Sequence changes in a three-helix minibinder against RlpA

The target was the endolytic peptidoglycan transglycosylase RlpA from Gammaproteobacteria, in a sequence that may be one domain of the protein.

Target sequence: MLKISLRGLLFSIFCASSSFVYAAEEGIASYYSDVFQGKKTASGSVYDRNKLTGAHKKIPFGTKVKITDLKNNKSVIVTITDRGPYSKKRIVDLSYAAAKEIDLIKAGISKVKLEIIE

Starting binder, 67 residues: DEDEEEEIDKAIRLYRKLRKKFKKEFRKMVKDLGLSDEEVEDAFIELMNLPPIRALVEAIVDALLAQ

The predicted pose of the binder on its target:
């Protein structure tokens, strides 16, 4: 017998929709210089240009985020492992491998959307 | 909101304009070093990504936007 109140059903629908990507941020992405290869990040991990990682001012370490280049619509999923960039307009620094996947290397910067995935 | 997005777009346009001008001057400076076009391109990309150079370019863009 279905005894769930309408309020309970609406709460379930809201919770299900809130499991999708929810927080979004737009800004400028850049990527790590090779001078950082092998250096310790703010999370304590070692920066490896071949891993899919990123730096963000506030997002907790270990969080997966999707970075979409708004000009070419290529995207990459990275793990946040570091802090920074400390700039008003730059919102994320990508590892070399992540930047390569969205064709960021040649241009140096691009406008991106950042979405937290979990 | 709309003002933030317009400012970001302006910043990117200014950055790209500066980058193009810097690349042209860089090519002139190194033309007699016997580098291939690919080697020149790669060297320029690495130069522009060095932390102090990135900071300088960002500062110039910010100053131009403040006018």
């Amino acid at each position: 017998m279905l005894k769930i109140s309408l309020r309970g059903l609406l709460f379930s629908i809201f919770c299900a929709s809130s499991s999708f990507v929810y927080a979004a941020e737009e800004g400028i992405a850049s990527y790590y210089s090779d001078v950082f290869q092998g250096k310790k990040t703010a999370s304590g991990s070692v920066y490896d240009r071949n891993k899919l990682t990123g730096a963000h001012k506030k997002i907790p370490f270990g969080t997966k985020v999707k970075i979409t280049d708004l000009k070419n619509n290529k995207s990459v999923i990275v793990t946040i492992t570091d802090r920074g960039p400390y700039s008003k307009k730059r919102i994320v620094d990508l590892s070399y491998a992540a930047a390569k996947e969205i064709d960021l290397i040649k241009a140096g910067i691009s406008k991106v959307k950042l979405e937290i995935i979990e | 909101d709309e003002d933030e997005e317009e400012e970001i777009d302006k910043a990117i346009r200014l950055y790209r304009k500066l980058r193009k001008k810097f690349k042209k001057e860089f090519r002139k400076m190194v033309k007699d070093l016997g580098l291939s076009d690919e080697e020149v391109e790669d060297a320029f990309i690495e130069l522009m990504n060095l932390p102090p150079i990135r900071a300088l370019v960002e500062a110039i863009v910010d100053a131009l936007l403040a006018q």

The structures and contacts described here are computed models, and each effect on binding comes from a calculation over the interface, not from an experiment.

The first variant carried two mutations in the starting design, E25->I on helix 1 and D62->E on helix 3. E25 had no steady contact with the target, while D62 formed a salt bridge with target K89. The pair was favored by the calculation, and this variant became the parent. E62 kept the salt bridge with K89, and I25 still touched nothing steadily. Binder R19 lost one hydrogen bond, to the backbone of target A107. The contacts therefore do not explain the gain, and neither mutation can be credited alone.

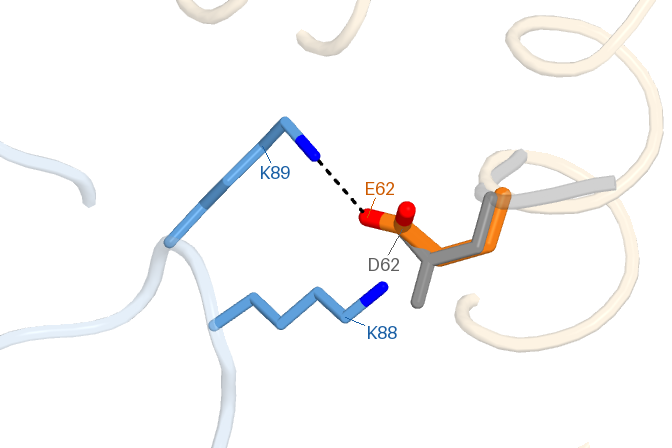
D62->E beside target K88 and K89, with the old side chain in gray, the new one in orange and the target residues in blue. These views use one predicted model apiece and draw its polar contacts as dashes; the text follows the consensus of the predictions, so the two can differ.

Three mutations were then made in that parent: Y15->M on helix 1, and R54->L and E58->K on helix 3. Y15 had packed on target I109. R54 lay lightly against S30, Y31, R90, G108 and I109, and E58 had a hydrogen bond to S87 and a salt bridge with R90. The calculation strongly disfavored the variant, so the parent stayed. The model gave no reliable placement for the new side chains. A plausible reason is that K58 would set a positive charge near R90, where a negative one had been.

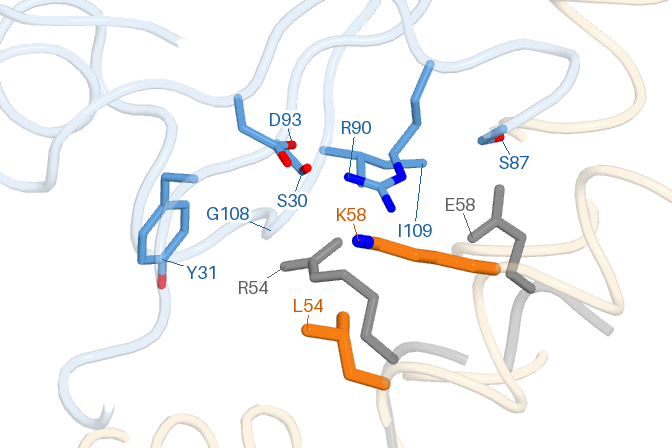
E58->K and R54->L, laid onto the earlier design's pose, with target S30, Y31, S87, R90, D93, G108 and I109.

The next variant paired E7->D on helix 1 with E58->A on helix 3. In the parent, E7 packed against target K89 and formed a salt bridge with it, and E58 held S87 and R90 as before. This pair was strongly disfavored, and the parent was kept. D7 made only slight contact with K89, and A58 made no steady contact. New contacts appeared elsewhere, including a salt bridge from binder R54 to target D93, but did not compensate. The likely reason is the loss of two charge pairings, whose shares cannot be separated.

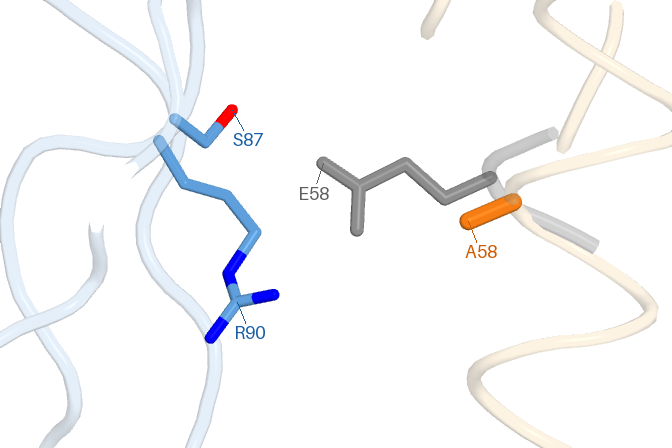
E58->A beside target S87 and R90.

Three positions changed together in the following variant: A11->E and Y15->E on helix 1, and L65->F on helix 3. A11 had packed on target K89, Y15 on I109, and L65 had only grazed K89. Again the calculation strongly disfavored the result, and the parent was unchanged. E11 packed on I28 and K89, and E15 gained a salt bridge with R90 while still touching I109. However, the E62 salt bridge with K89 disappeared. Crowding acidic residues around K89 and R90 may have disturbed existing pairings, though this is only an inference.

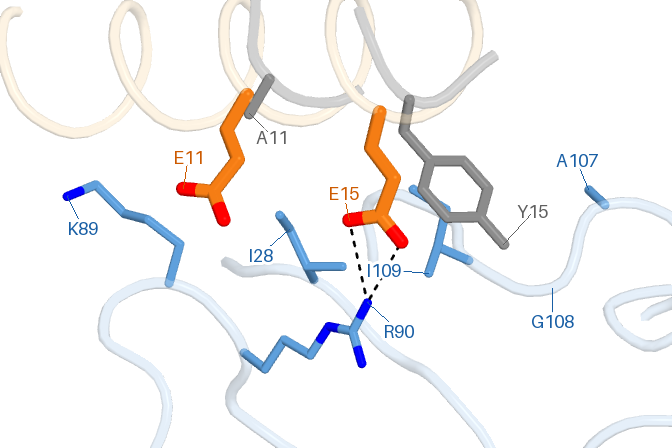
Y15->E and A11->E near target I28, K89, R90, A107, G108 and I109.

A11->N on helix 1 was next combined with E62->G on helix 3. A11 packed on target K89, and E62 formed a salt bridge with the same lysine. The combination was strongly disfavored, leaving the parent in place. N11 packed on I28 instead, binder I8 lost its own contact with I28, and G62 reached nothing steadily. With both K89 contacts gone, the missing negative charge at 62 probably contributed.

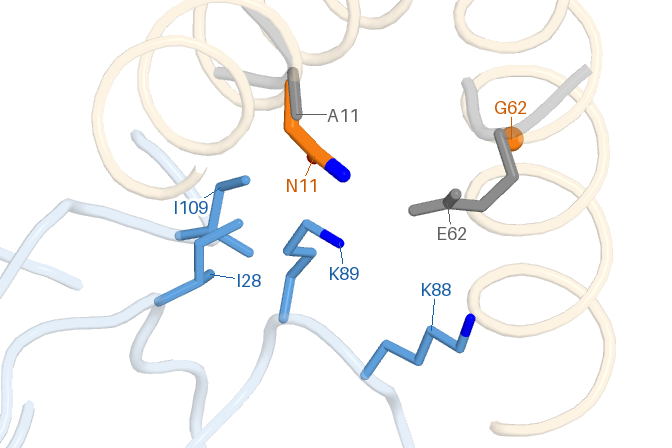
A11->N and E62->G near target I28, K88, K89 and I109.

Another variant brought I8->V and K23->Q on helix 1 together with E62->Q on helix 3. I8 packed on target I28 and K111, K23 had no steady contact, and E62 paired with K89. The calculation disfavored this set, less severely than the one before, and the parent stood. V8 kept both of its contacts and Q23 remained idle, whereas Q62 only brushed K89. Loss of the charge at 62 is the most visible change and a likely reason.

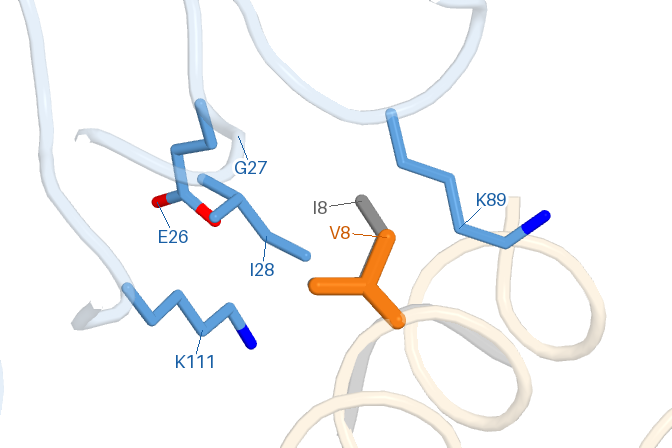
I8->V near target E26, G27, I28, K89 and K111.

The parent then received D1->S at the N-terminal loop, N49->R on helix 2 and R54->D on helix 3. D1 had no steady contact. N49 packed on target Y31 and S33, with a side-chain hydrogen bond to the backbone of Y32, and R54 lay lightly near R90. This variant was favored by the calculation and became the new parent. R49 formed hydrogen bonds to S30 and to the backbone of Y31, still packing on Y31 and S33, although it sat near the like-charged R90. D54 formed a salt bridge with R90. Replacing a positive charge with a negative one there probably helped, but no single mutation was isolated.

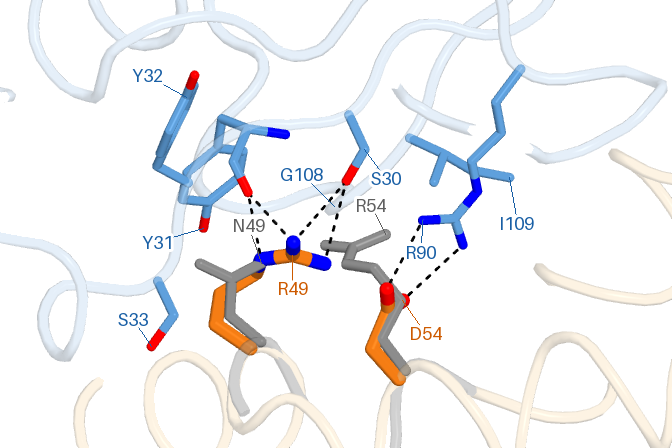
N49->R and R54->D near target S30, Y31, Y32, S33, R90, G108 and I109.

In this new parent, E41->Q on helix 2 was joined to D54->Y on helix 3. E41 only grazed target K106, and D54 held the salt bridge with R90. The variant was strongly disfavored, and the parent remained. Q41 made the same slight contact as before. Y54 packed on S30 and R90 and formed a hydrogen bond to R90, but the salt bridge was gone. An aromatic ring with a neutral hydroxyl was probably a poor substitute for a full negative charge.

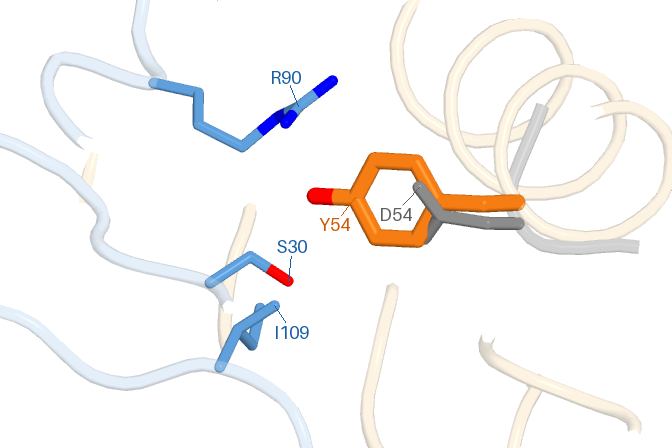
D54->Y near target S30, R90 and I109.

The same position was tested with phenylalanine in a variant carrying R16->K on helix 1, and D54->F and E62->A on helix 3. R16 sat near the like-charged target K71, D54 paired with R90, and E62 paired with K89. The calculation disfavored the set, and the parent was retained. K16 was still close to K71, F54 packed on S30, R90 and I109, and A62 made no steady contact. Two salt bridges had been given up, a likely cost that the added packing did not cover.

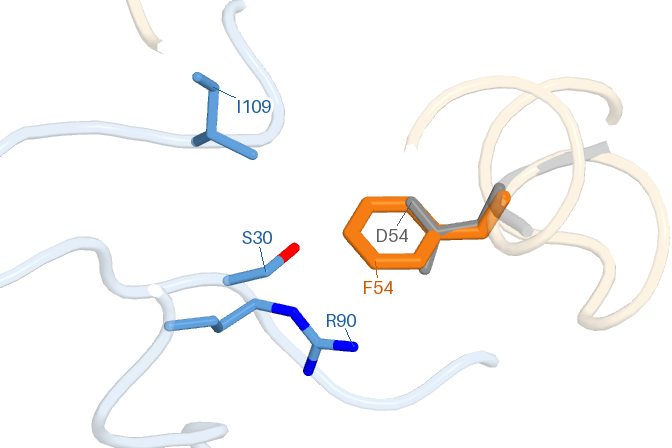
D54->F near target S30, R90 and I109.

Y15->W on helix 1 and D54->Y on helix 3 came next. Y15 packed on target I109, and D54 made its salt bridge with R90. Together they were strongly disfavored, so the parent did not change. W15 kept the contact with I109, and Y54 packed on S30, R90 and I109 with a hydrogen bond to R90. Binder I8 lost its packing on I28. The missing charge pair at 54 again offers a reason, but the larger ring at 15 may also have contributed.

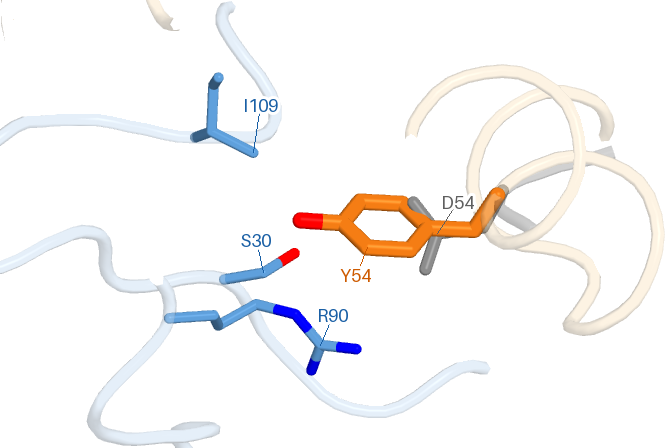
D54->Y near target S30, R90 and I109.

Two helix 3 residues were altered in the variant with E58->K and L65->Y. E58 had a hydrogen bond to target S87 and both packed on and paired with R90; L65 packed on K89. The outcome was strongly disfavored, and the parent was kept. Neither new side chain could be placed reliably, so its contacts cannot be read. Like charges at K58 and R90 would be expected to repel.

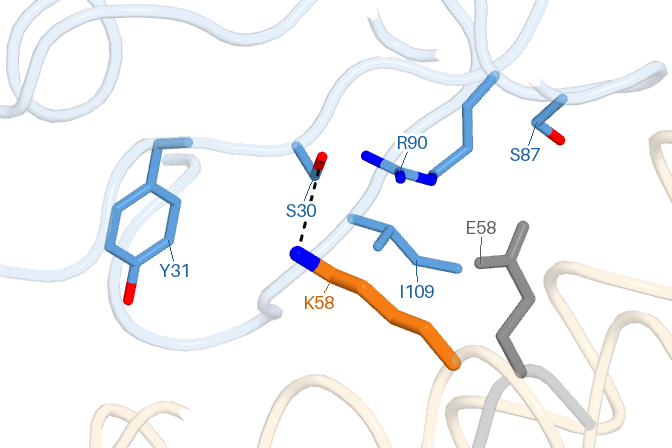
E58->K near target S30, Y31, S87, R90 and I109.

A further variant held Y15->E on helix 1 with E58->K and E62->L on helix 3. These replaced the packing on target I109, the contacts with S87 and R90, and the salt bridge with K89. The calculation strongly disfavored it, and the parent stayed. The pose was once more unreliable. Reversing the charge at 58 and removing it at 62 probably both worked against the basic K89 and R90, but their effects cannot be divided.

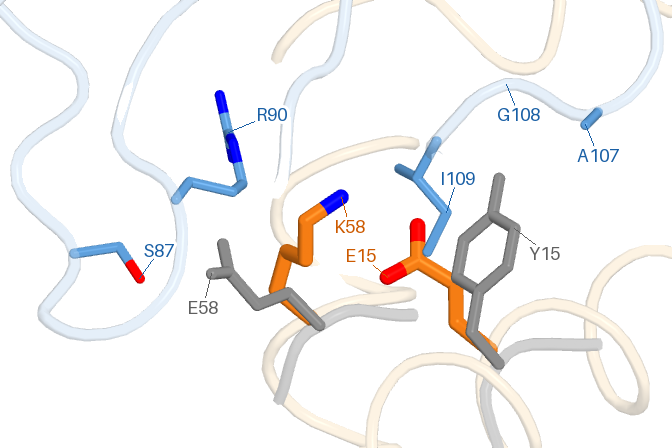
E58->K and Y15->E near target S87, R90, A107, G108 and I109.

L50->M, in the loop before helix 3, was tried with E62->Q on helix 3. L50 made slight contact with target S33 and V35, and E62 paired with K89. This variant was disfavored, without a change of parent. M50 packed on V35, but Q62 only skimmed K89, and A11 lost its packing there. A neutral side chain at 62 probably held the lysine less well.

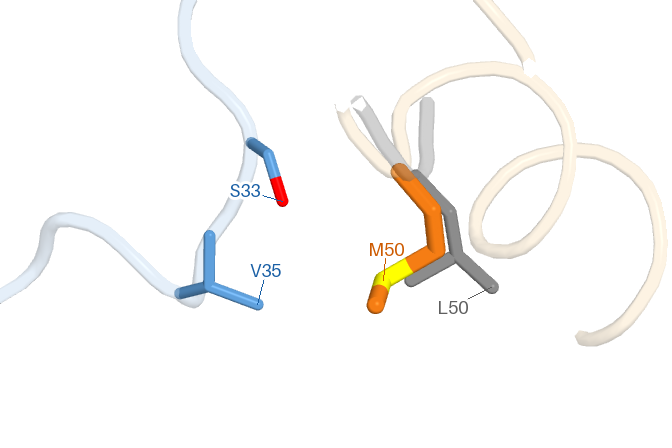
L50->M near target S33 and V35.

The following three mutations were conservative in character: D9->E on helix 1, E41->D on helix 2 and V61->L on helix 3. D9 formed a salt bridge with target K111, E41 lightly touched K106, and V61 had no steady contact. Even so, the variant was strongly disfavored, and the parent persisted. E9 retained its salt bridge, D41 lost its slight contact, and L61 made none. The unchanged E62 lost its pairing with K89, but the contacts do not show why.

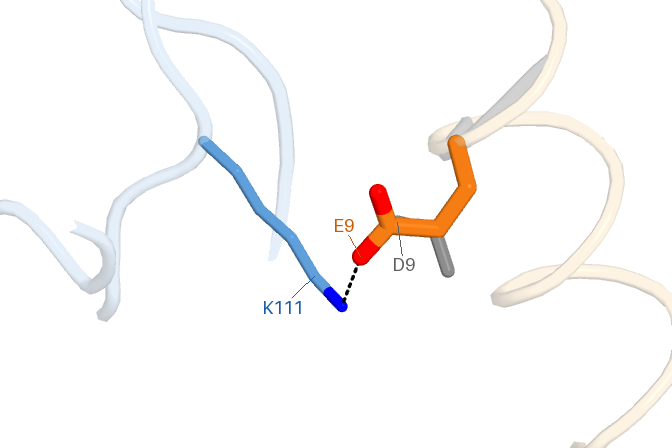
D9->E beside target K111.

R16->N on helix 1 and E41->Y on helix 2 were then introduced together. R16 lay near the like-charged target K71, and E41 grazed K106. The pair was strongly disfavored, and the parent was left as it was. With no dependable placement for either new residue, the contacts give no explanation.

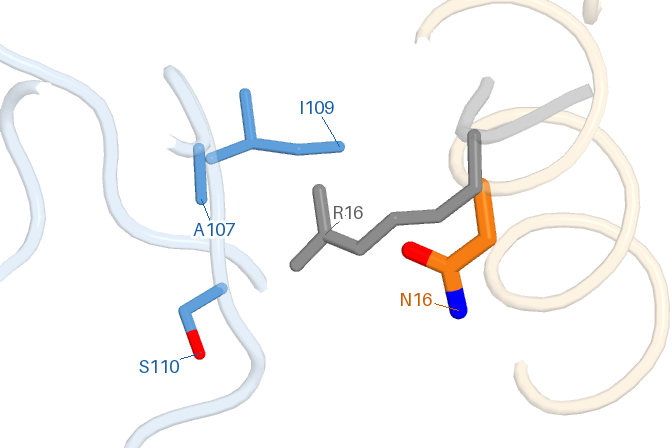
R16->N, laid onto the earlier design's pose, near target A107, I109 and S110.

On helix 1, E5->D was combined with R19->Y. E5 packed on and paired with target K111 despite lying near the like-charged E26, and R19 had a side-chain hydrogen bond to the backbone of K106. The calculation strongly disfavored the combination, and the parent was not replaced. D5 remained near E26 but lost K111, while Y19 only touched A107, G108 and I109 lightly. The shorter acid at 5 and the lost hydrogen bond at 19 are both plausible causes.

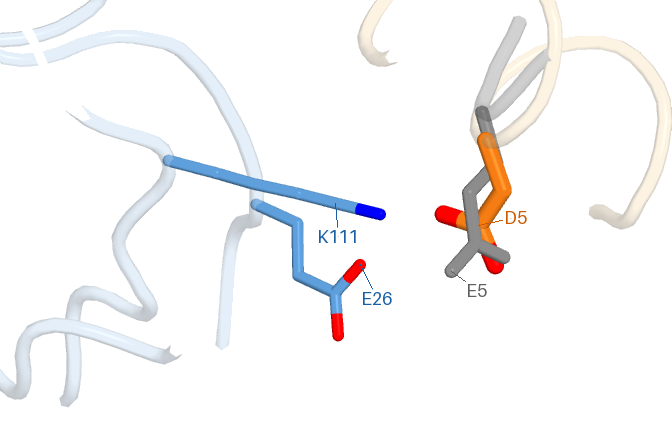
E5->D near target E26 and K111.

I12->A on helix 1 was paired with D54->Y on helix 3. I12 packed on target I28 and K111, and D54 formed the salt bridge with R90. This variant too was strongly disfavored, and the parent held. Neither new residue had a reliable pose. Alanine offers much less hydrophobic surface than isoleucine, which may have mattered alongside the lost charge at 54.

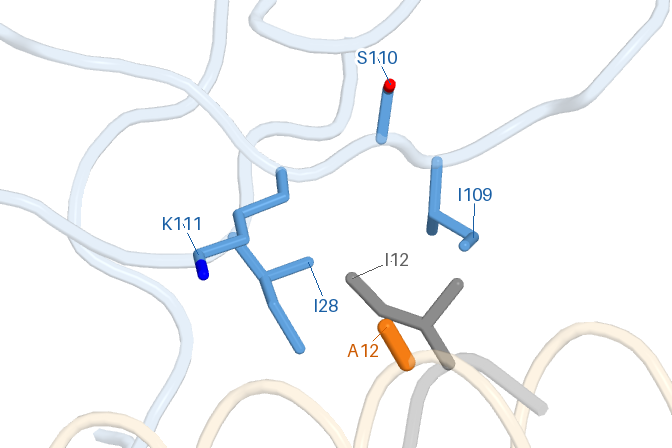
I12->A near target I28, I109, S110 and K111.

R16->Q on helix 1 was made with E46->K on helix 2. R16 sat near the like-charged target K71, and E46 had no steady contact. The pair was favored by the calculation and replaced the parent. The Q16 side chain formed hydrogen bonds to the backbone of A107 and I109, R19 gained packing on A107, and K46 stayed without contact. The salt bridges from E5 to K111 and from E7 to K89 were lost. A neutral, polar side chain at 16 probably suited this backbone better than a positive one, though E46->K was not tested separately.

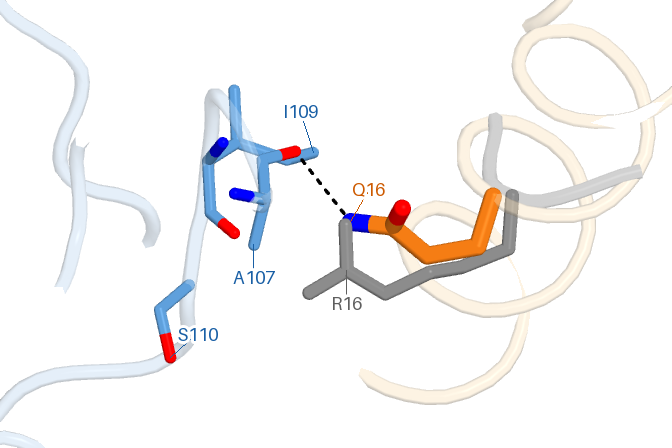
R16->Q near target A107, I109 and S110.

That variant was the best overall, and the calculation strongly favored it over the starting design.

Final binder: SEDEEEEIDKAIRLYQKLRKKFKKIFRKMVKDLGLSDEEVEDAFIKLMRLPPIDALVEAIVEALLAQ

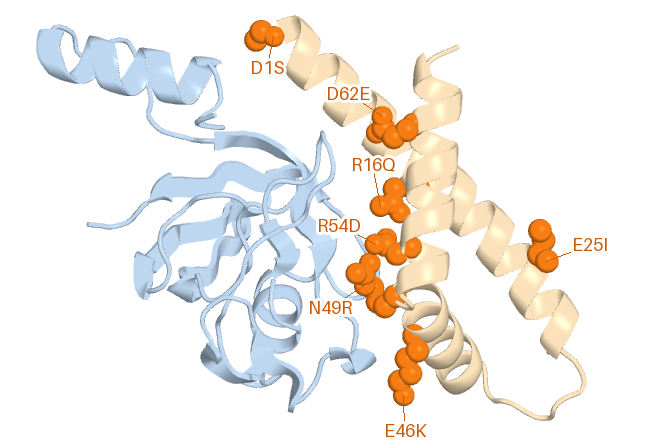
The whole final complex, with the target in pale blue, the binder in pale orange and the side chains that differ from the start as orange spheres.

Taken together, the predictions favored a binder that presents acids to the basic residues of this target. Position 58 is best kept as glutamate, facing S87 and R90: every variant with lysine or alanine there was strongly disfavored, always alongside other mutations. Aspartate at 54 suited R90, and tyrosine or phenylalanine was disfavored each time despite new packing. At 62, an acid able to pair with K89 was favored over glutamine, alanine, glycine or leucine, although none of these was tested alone. D9 completes the acidic set by pairing with K111.

Between these charges, the predictions favored hydrophobic residues at 8 and 12 against I28 and K111, and tyrosine at 15 against I109. Small A11 fits beside K89. The evidence at these positions is weaker, because every change came in a combination. Polar side chains able to reach the backbone completed the interface: Q16 at A107 and I109, R19 at K106, and R49 at Y31, with a further hydrogen bond to S30. The main things to avoid are positive charge facing R90, loss of the acids facing K89 and R90, and aromatic packing gained at the expense of a salt bridge.